Editing a minibinder against a HIT domain-containing protein

The target is a HIT domain-containing protein from the Patescibacteria group, possibly one domain of a longer chain. Its site combines a strand with a helical surface bearing both hydrophobic and charged side chains.

Target sequence: MDDCIFCKIAKGEIPSDKVYEDDEVLAFLDISPKVPGHTLLIPKQHYPWFEDLPDELLDKVFRAAKRIAKDMKKDSSVGYVQVSVVGKDVPHAHVHLLPQKGISKASAL

Starting binder, 69 residues: MELYLAKLYLVDKDGNPHPVEPDYIVDMSDKGDDKEFSDRIISFVALMRKALEKSKKTNSFIIELHKIN

Predicted starting complex, target first:
């Protein structure tokens, strides 16, 4: 696990464009963004799969996701924020935050 | 108050999102109610973790956050 790229980013061994950081989580810009502002949010501790996160750390990850999503929504061009968990490419639990343009069907509420 | 509509989806192995009802409204203001959002997500994730352990049919999920006010 010492060769995990997200662990290296969390330790500062690989540079990143940081969006948010505290003692337990780090958020940084995706280098191959799907949309402008596409952000990755990770626990600093290595867990290969999202389902392996202890509940306390899961809580801290999603509290950070809430903070980041609110910041993204300050941009008037952002219609909604997509928060996605996928576990395919890097075996280190990570969350995608994507500031999405467009109007959802939820706007009818 | 900063009300958001949270829309939840389970994503199947083919990448198709499937809505998980009901949608719910969460206050995402800074007034110390951070736990409402995270508690709802933690409950949803606990359901996801059980599904991932049993069936291996669902690999991911999506939450859409739509500001209402």
């Amino acid at each position: 696990m010492d060769d995990c790229i997200f662990c290296k980013i969390a330790k500062g061994e690989i540079p990143s464009d940081k969006v948010y950081e505290d003692d337990e989580v780090l958020a940084f810009l995706d280098i191959s963004p799907k949309v402008p502002g596409h952000t990755l949010l990770i626990p600093k501790q290595h867990y290969p799969w999202f389902e392996d996160l202890p509940d306390e750390l899961l809580d801290k990850v999603f509290r950070a996701a809430k903070r980041i999503a609110k910041d993204m929504k300050k941009d008037s061009s952002v219609g909604y924020v997509q928060v996605s968990v996928v576990g395919k490419d890097v075996p280190h639990a990570h969350v995608h935050l994507l500031p999405q343009k467009g109007i959802s069907k939820a706007s009818a509420l | 108050m900063e009300l958001y509509l949270a829309k939840l989806y389970l994503v199947d192995k083919d990448g198709n999102p499937h809505p998980v009802e009901p949608d719910y409204i969460v206050d995402m203001s800074d007034k110390g109610d951070d736990k409402e959002f995270s508690d709802r997500i933690i409950s949803f994730v606990a359901l996801m973790r059980k599904a991932l352990e049993k069936s291996k049919k669902t690999n991911s999920f999506i939450i859409e956050l739509h500001k209402i006010n």

All structures and binding effects here are computed, and experiments might show otherwise. Each round edits the reference, the best design so far. Residues belong to the binder unless marked as the target's.

Round 1. What do Val45Pro, Ala46Lys and Glu53Lys do in the binder's helix?

Prediction: They are advantageous and become part of the reference. Position 45 trades target Phe50 and Leu58 for target Phe62. Previously unengaged, position 46 now meets target Leu58 and forms a salt bridge with target Asp59, while Lys53 reaches target Glu51. Positive charge plausibly suits this acidic patch, though no edit is isolated.

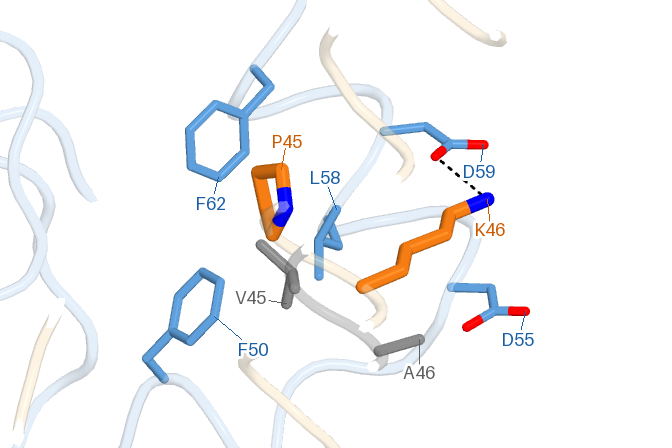
Val45Pro and Ala46Lys near target Leu58, Asp59 and Phe62, with old side chains gray, new ones orange and target residues blue. Each close-up shows one of several predicted models, with close polar atoms joined by dashes; some don't hold up in repeat predictions, and the text doesn't count them.

Round 2. How do the strand edits Tyr9Val and Leu65Ile fare?

Prediction: They are severely damaging, so the reference stands. Position 9 loses a faint contact with target Ala106. Ile65 keeps the backbone bond to target Val81 and adds target Lys73, but loop links to target Arg63, Lys66 and Lys70 disappear. The local contacts hardly explain so large a loss.

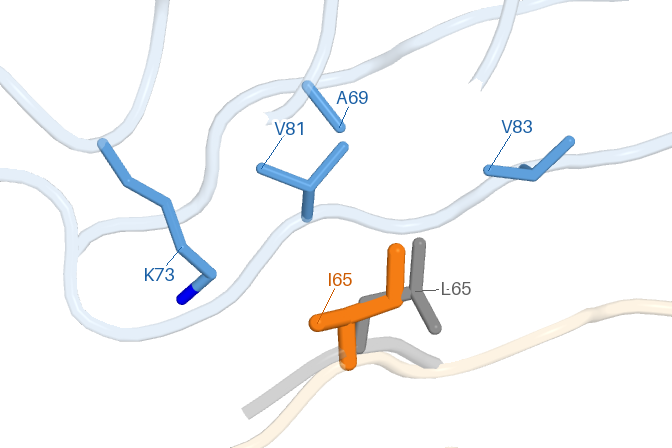
Leu65Ile near target Ala69, Lys73, Val81 and Val83.

Round 3. What if Leu65Ile accompanies the loop edit Met28Gln?

Prediction: The pair is damaging and is dropped. Met28 lies against target Lys66 and Lys70, whereas the more polar glutamine only grazes the latter. Ile65 retains its backbone bond, so lost loop packing may contribute.

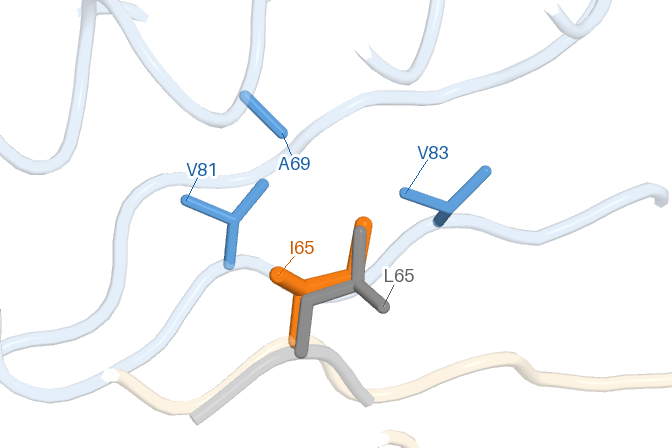
Leu65Ile beside target Ala69, Val81 and Val83.

Round 4. What follows from Glu2Gln, near the chain's start, and Lys53Arg, in the helix?

Prediction: They are tolerated, with no real change, and are not adopted. Gln2 gives up the salt bridge to target Lys70. Arg53 stays against target Glu51 and adds a hydrogen bond to its backbone. The effects may be small or may cancel.

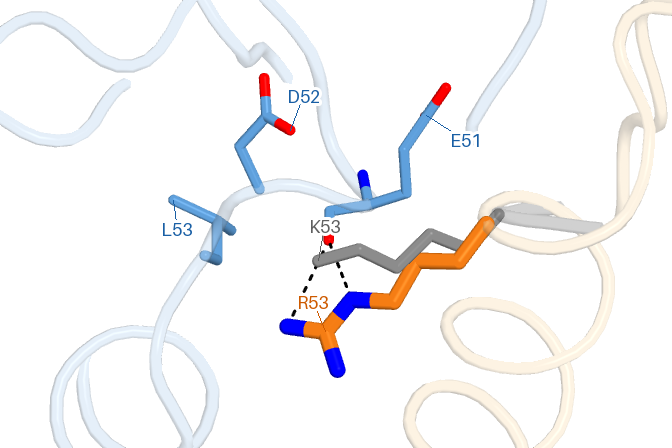
Lys53Arg near target Glu51, Asp52 and Leu53.

Round 5. How does the binder respond to Met28Asp, Lys53Asn and Phe61Trp?

Prediction: This set is very damaging and is discarded. Asp28 pairs with target Lys70 but leaves target Lys66, and Asn53 lets go of target Glu51. On the strand, Trp61 keeps phenylalanine's partners, target Phe50, Phe62 and Val85, although its larger ring may fit less comfortably.

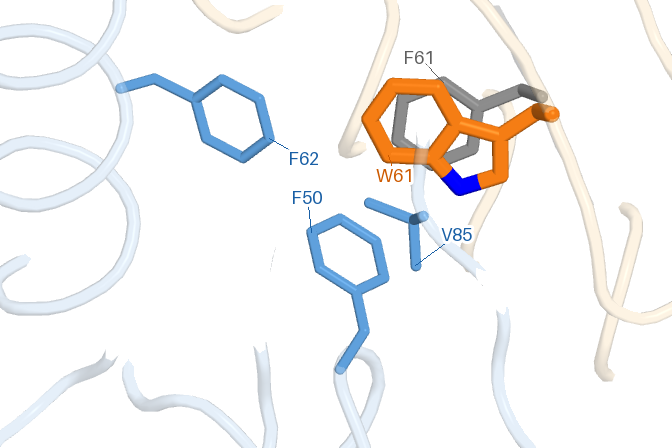
Phe61Trp among target Phe50, Phe62 and Val85.

Round 6. What about Pro17Leu and Glu64Gly, on separate strands?

Prediction: They are strongly damaging, and neither is kept. Leu17 gains target Ala106, but Gly64 loses glutamate's packing against target Tyr80 and its hydrogen bond to target Ser104. Glycine may also loosen the strand that pairs with the target.

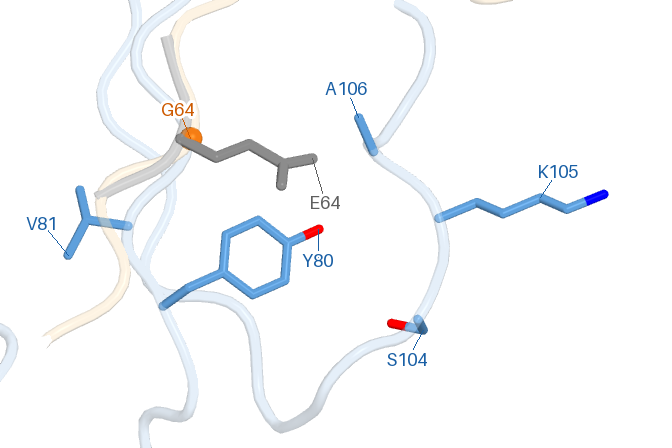
Glu64Gly near target Tyr80, Val81 and Ser104.

Round 7. What happens with Met28Arg, Arg49Met and Leu65Met?

Prediction: The combination is severely damaging and is rejected. The binder cannot be placed reliably, so its new contacts are unknown. In the reference helix, Arg49 rests on target Phe50, Glu51 and Leu58, bonds to target Leu53's backbone and pairs with target Asp55. Methionine cannot replace those polar links, which is one possible cause.

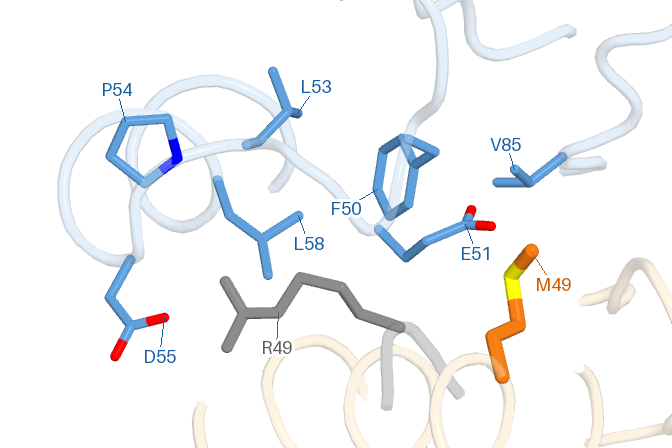
Arg49Met with target Phe50, Glu51, Asp55 and Leu58.

Round 8. Where do Pro45Trp, Lys46Tyr and Leu65Ile lead?

Prediction: They are damaging, leaving the reference unchanged. Trp45 exchanges target Phe62 for target Phe50, Glu51 and Leu58. Tyr46 hydrogen-bonds to target Asp55 but forfeits the salt bridge to target Asp59. Ile65 stays paired, yet the binder shifts, perhaps to accommodate the rings.

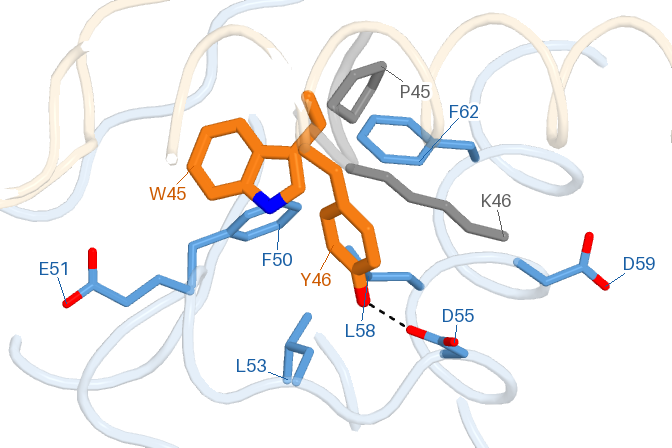
Pro45Trp and Lys46Tyr near target Phe50, Asp55, Leu58 and Asp59.

Round 9. Do Lys53Arg and the strand edit Lys67Arg make a difference?

Prediction: They are tolerated but neutral, and the reference keeps its lysines. Arg53 again bonds to the backbone of target Glu51, and Arg67 leans on target Lys73 as lysine did. Either long, positive side chain seems to serve.

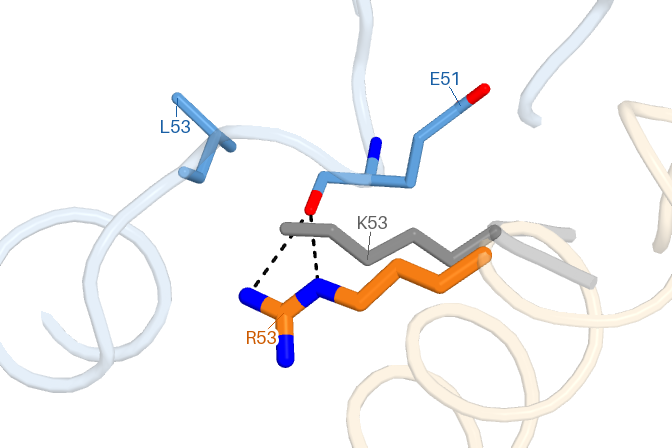
Lys53Arg beside target Glu51 and Leu53.

Round 10. What comes of Glu2Asp with the helix edits Ile42Leu and Lys46Glu?

Prediction: Together they are damaging and are set aside. The shorter Asp2 loses the salt bridge to target Lys70, and Leu42 swaps target Arg63 for target Leu58. Glu46 abandons target Asp59 and sits near target Asp55, suggesting that repulsion replaces attraction.

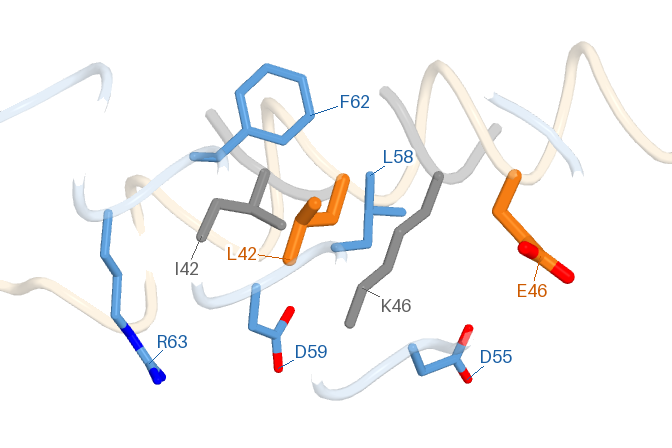
Ile42Leu and Lys46Glu near target Asp55, Leu58, Asp59 and Phe62.

Round 11. How does the loop edit Ser29Asp combine with Leu65Ile?

Prediction: The result is damaging and is not retained. Position 29 trades a backbone hydrogen bond to target Lys66 for a salt bridge with target Lys70, while Glu2 and Asp30 lose theirs to that lysine. The acids may compete for one partner. Ile65 keeps leucine's backbone bond.

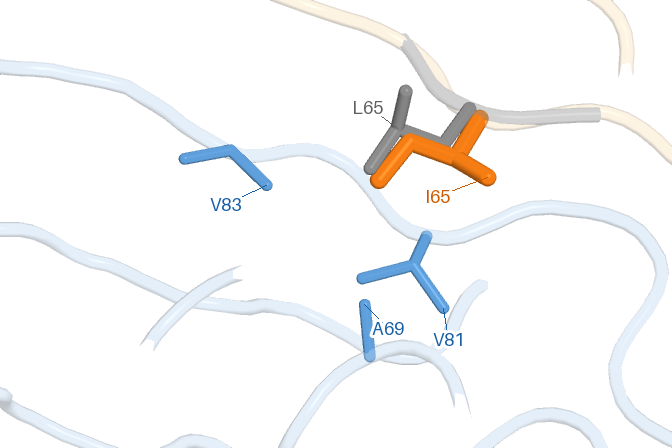
Leu65Ile with target Ala69, Val81 and Val83.

Round 12. What if Pro45Val restores the starting residue alongside Leu65Ile?

Prediction: This is heavily damaging, and the reference holds. Val45 returns from target Phe62 to target Phe50 and Leu58. Ile65 stays paired, but Glu2, Ser29 and Asp34 lose polar links. Every design carrying Ile65 has lost ground, so branching near the backbone may fit poorly here, though it is never tested alone.

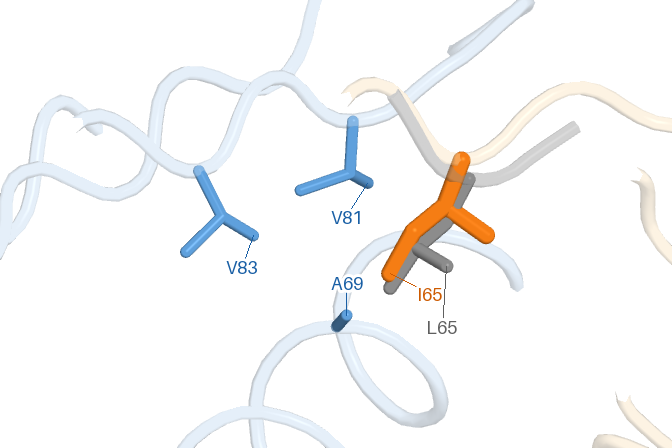
Leu65Ile and nearby target Ala69, Val81 and Val83.

Round 13. What do Ser38Asp, in the loop, and Ser60Gly, on the pairing strand, bring?

Prediction: They are advantageous and are carried forward. Position 38 loses its hydrogen bond to target Arg63, and Gly60 only brushes target Val85 and Val86, where serine lay against the latter. Val11 now reaches target Val86, perhaps using the freed space, but the contacts do not clearly explain the gain.

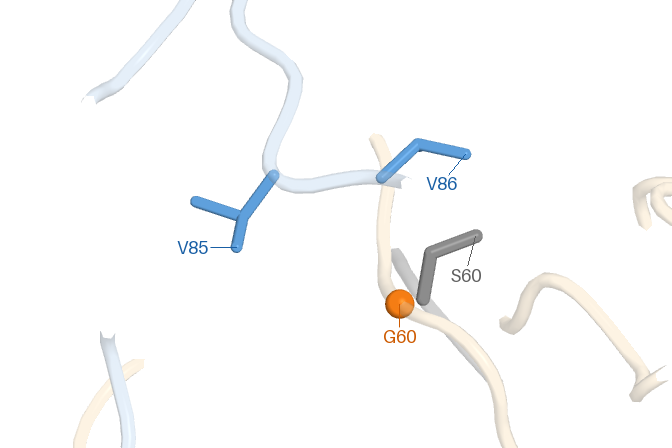
Ser60Gly beside target Val85 and Val86.

Round 14. How do the helix edits Asp39Glu and Ile42Leu fare?

Prediction: The pair is advantageous and joins the reference. Position 39 has no lasting target contact either way, while Leu42 keeps target Phe62 and adds target Asp59. Leucine may fit better, which would point to its companion edits as the problem in round 10.

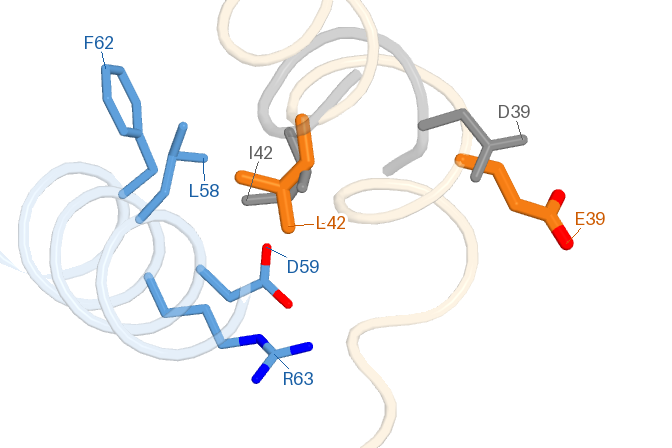
Ile42Leu and Asp39Glu near target Leu58, Asp59, Phe62 and Arg63.

Round 15. What follows from Tyr24Leu, on a strand, with Pro45Tyr?

Prediction: These edits are advantageous, giving a new reference. Position 24 stays off the interface. Tyr45 retains target Phe62, adds target Leu58 and hydrogen-bonds to target Asp59. A ring with a polar tip appears to suit this mixed surface, and replacing proline may steady the helix, though Leu24 could also contribute.

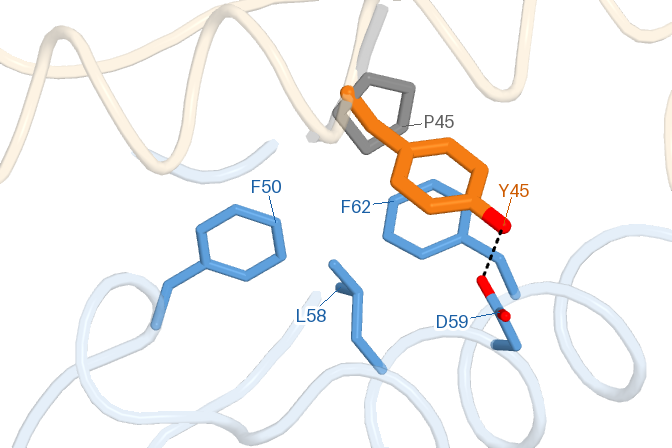
Pro45Tyr near target Phe50, Leu58, Asp59 and Phe62.

Round 16. What is the effect of Tyr45Ile and Gly60Leu?

Prediction: It is very damaging, and both are dropped. Ile45 adds target Phe50 but loses the hydrogen bond to target Asp59. Leu60 lies against target Val86, which glycine only skimmed. The missing hydroxyl or crowding at position 60 may outweigh the added hydrophobic contact.

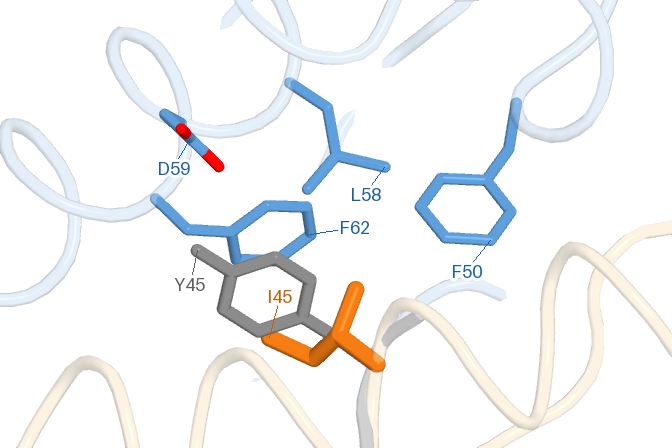
Tyr45Ile among target Phe50, Leu58, Asp59 and Phe62.

Round 17. What about Phe37Glu in the loop and Ile63Phe on the pairing strand?

Prediction: They are severely damaging and are discarded. Phe37 covers target Phe62, Ala65 and Lys66, whereas glutamate finds no stable partner. Phe63 preserves the backbone bond to target Val83. Lost hydrophobic cover is a likely cause, though extra bulk at position 63 may matter too.

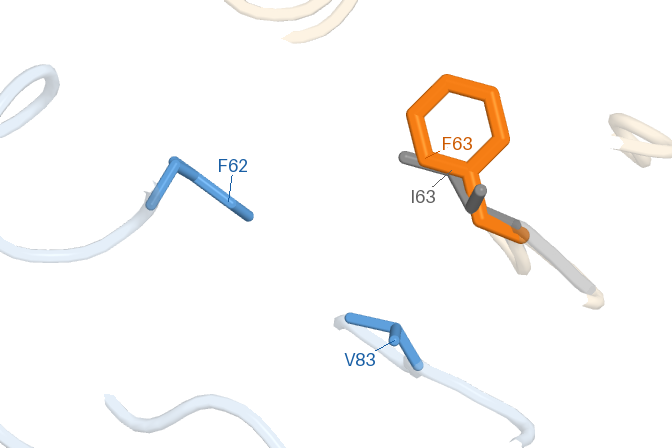
Ile63Phe near target Phe62 and Val83.

Round 18. Where do Met28Tyr, Phe61Ser and Leu65Met lead?

Prediction: They are strongly damaging, so the reference remains. Tyr28 keeps methionine's packing on target Lys66 and Lys70 but not its backbone hydrogen bonds. Ser61 and Met65 maintain strand pairing, yet serine gives up the ring's contacts with target Phe50, Phe62 and Val85, probably leaving a hydrophobic gap.

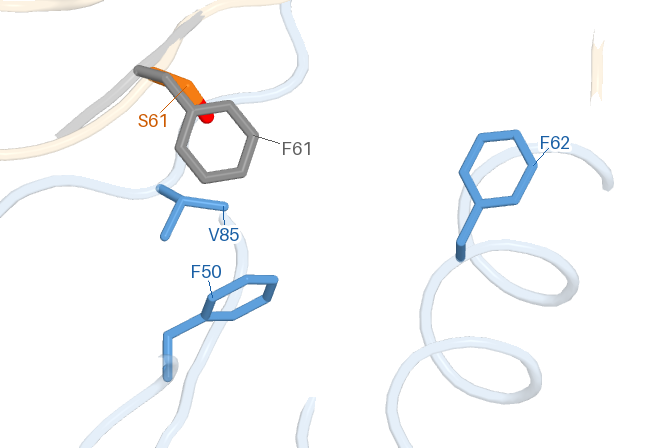
Phe61Ser among target Phe50, Phe62 and Val85.

The best design comes from round 15 and is predicted to be far better than the start. It carries Tyr24Leu, Ser38Asp, Asp39Glu, Ile42Leu, Val45Tyr, Ala46Lys, Glu53Lys and Ser60Gly.

Final sequence: MELYLAKLYLVDKDGNPHPVEPDLIVDMSDKGDDKEFDERILSFYKLMRKALKKSKKTNGFIIELHKIN

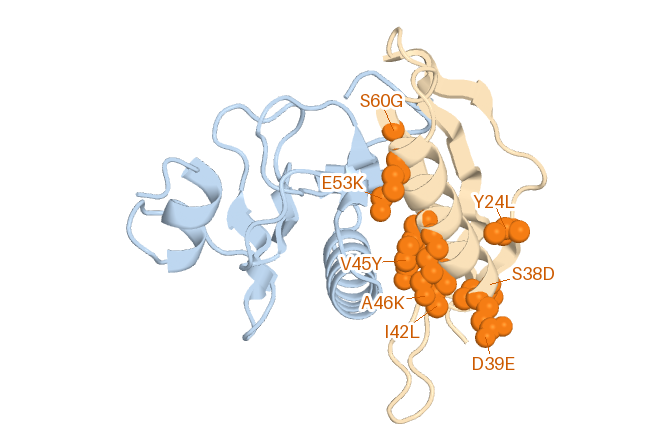
The final complex, with the target pale blue, the binder pale orange and side chains that differ from the start as orange spheres.

The predictions favor a binder whose strand pairs through positions 59, 61, 63 and 65 with target Gly87, Val85, Val83 and Val81. Along it they prefer glycine at 60, leucine at 65 and Glu64 against target Tyr80. Aromatic Phe37, Tyr45 and Phe61 gather around target Phe62, with the tyrosine also bonding to target Asp59. Positive Lys46, Arg49 and lysine or arginine at 53 face target Asp59, Asp55 and Glu51, while flexible, nonpolar Met28 and acidic loop residues meet target Lys66 and Lys70.

The predictions disfavor an acid at 46, loss of arginine at 49, small or polar replacements for Phe37 and Phe61, glycine at 64, and the replacements tried for Met28 and Leu65. Because edits always came in groups, each of these preferences is an inference.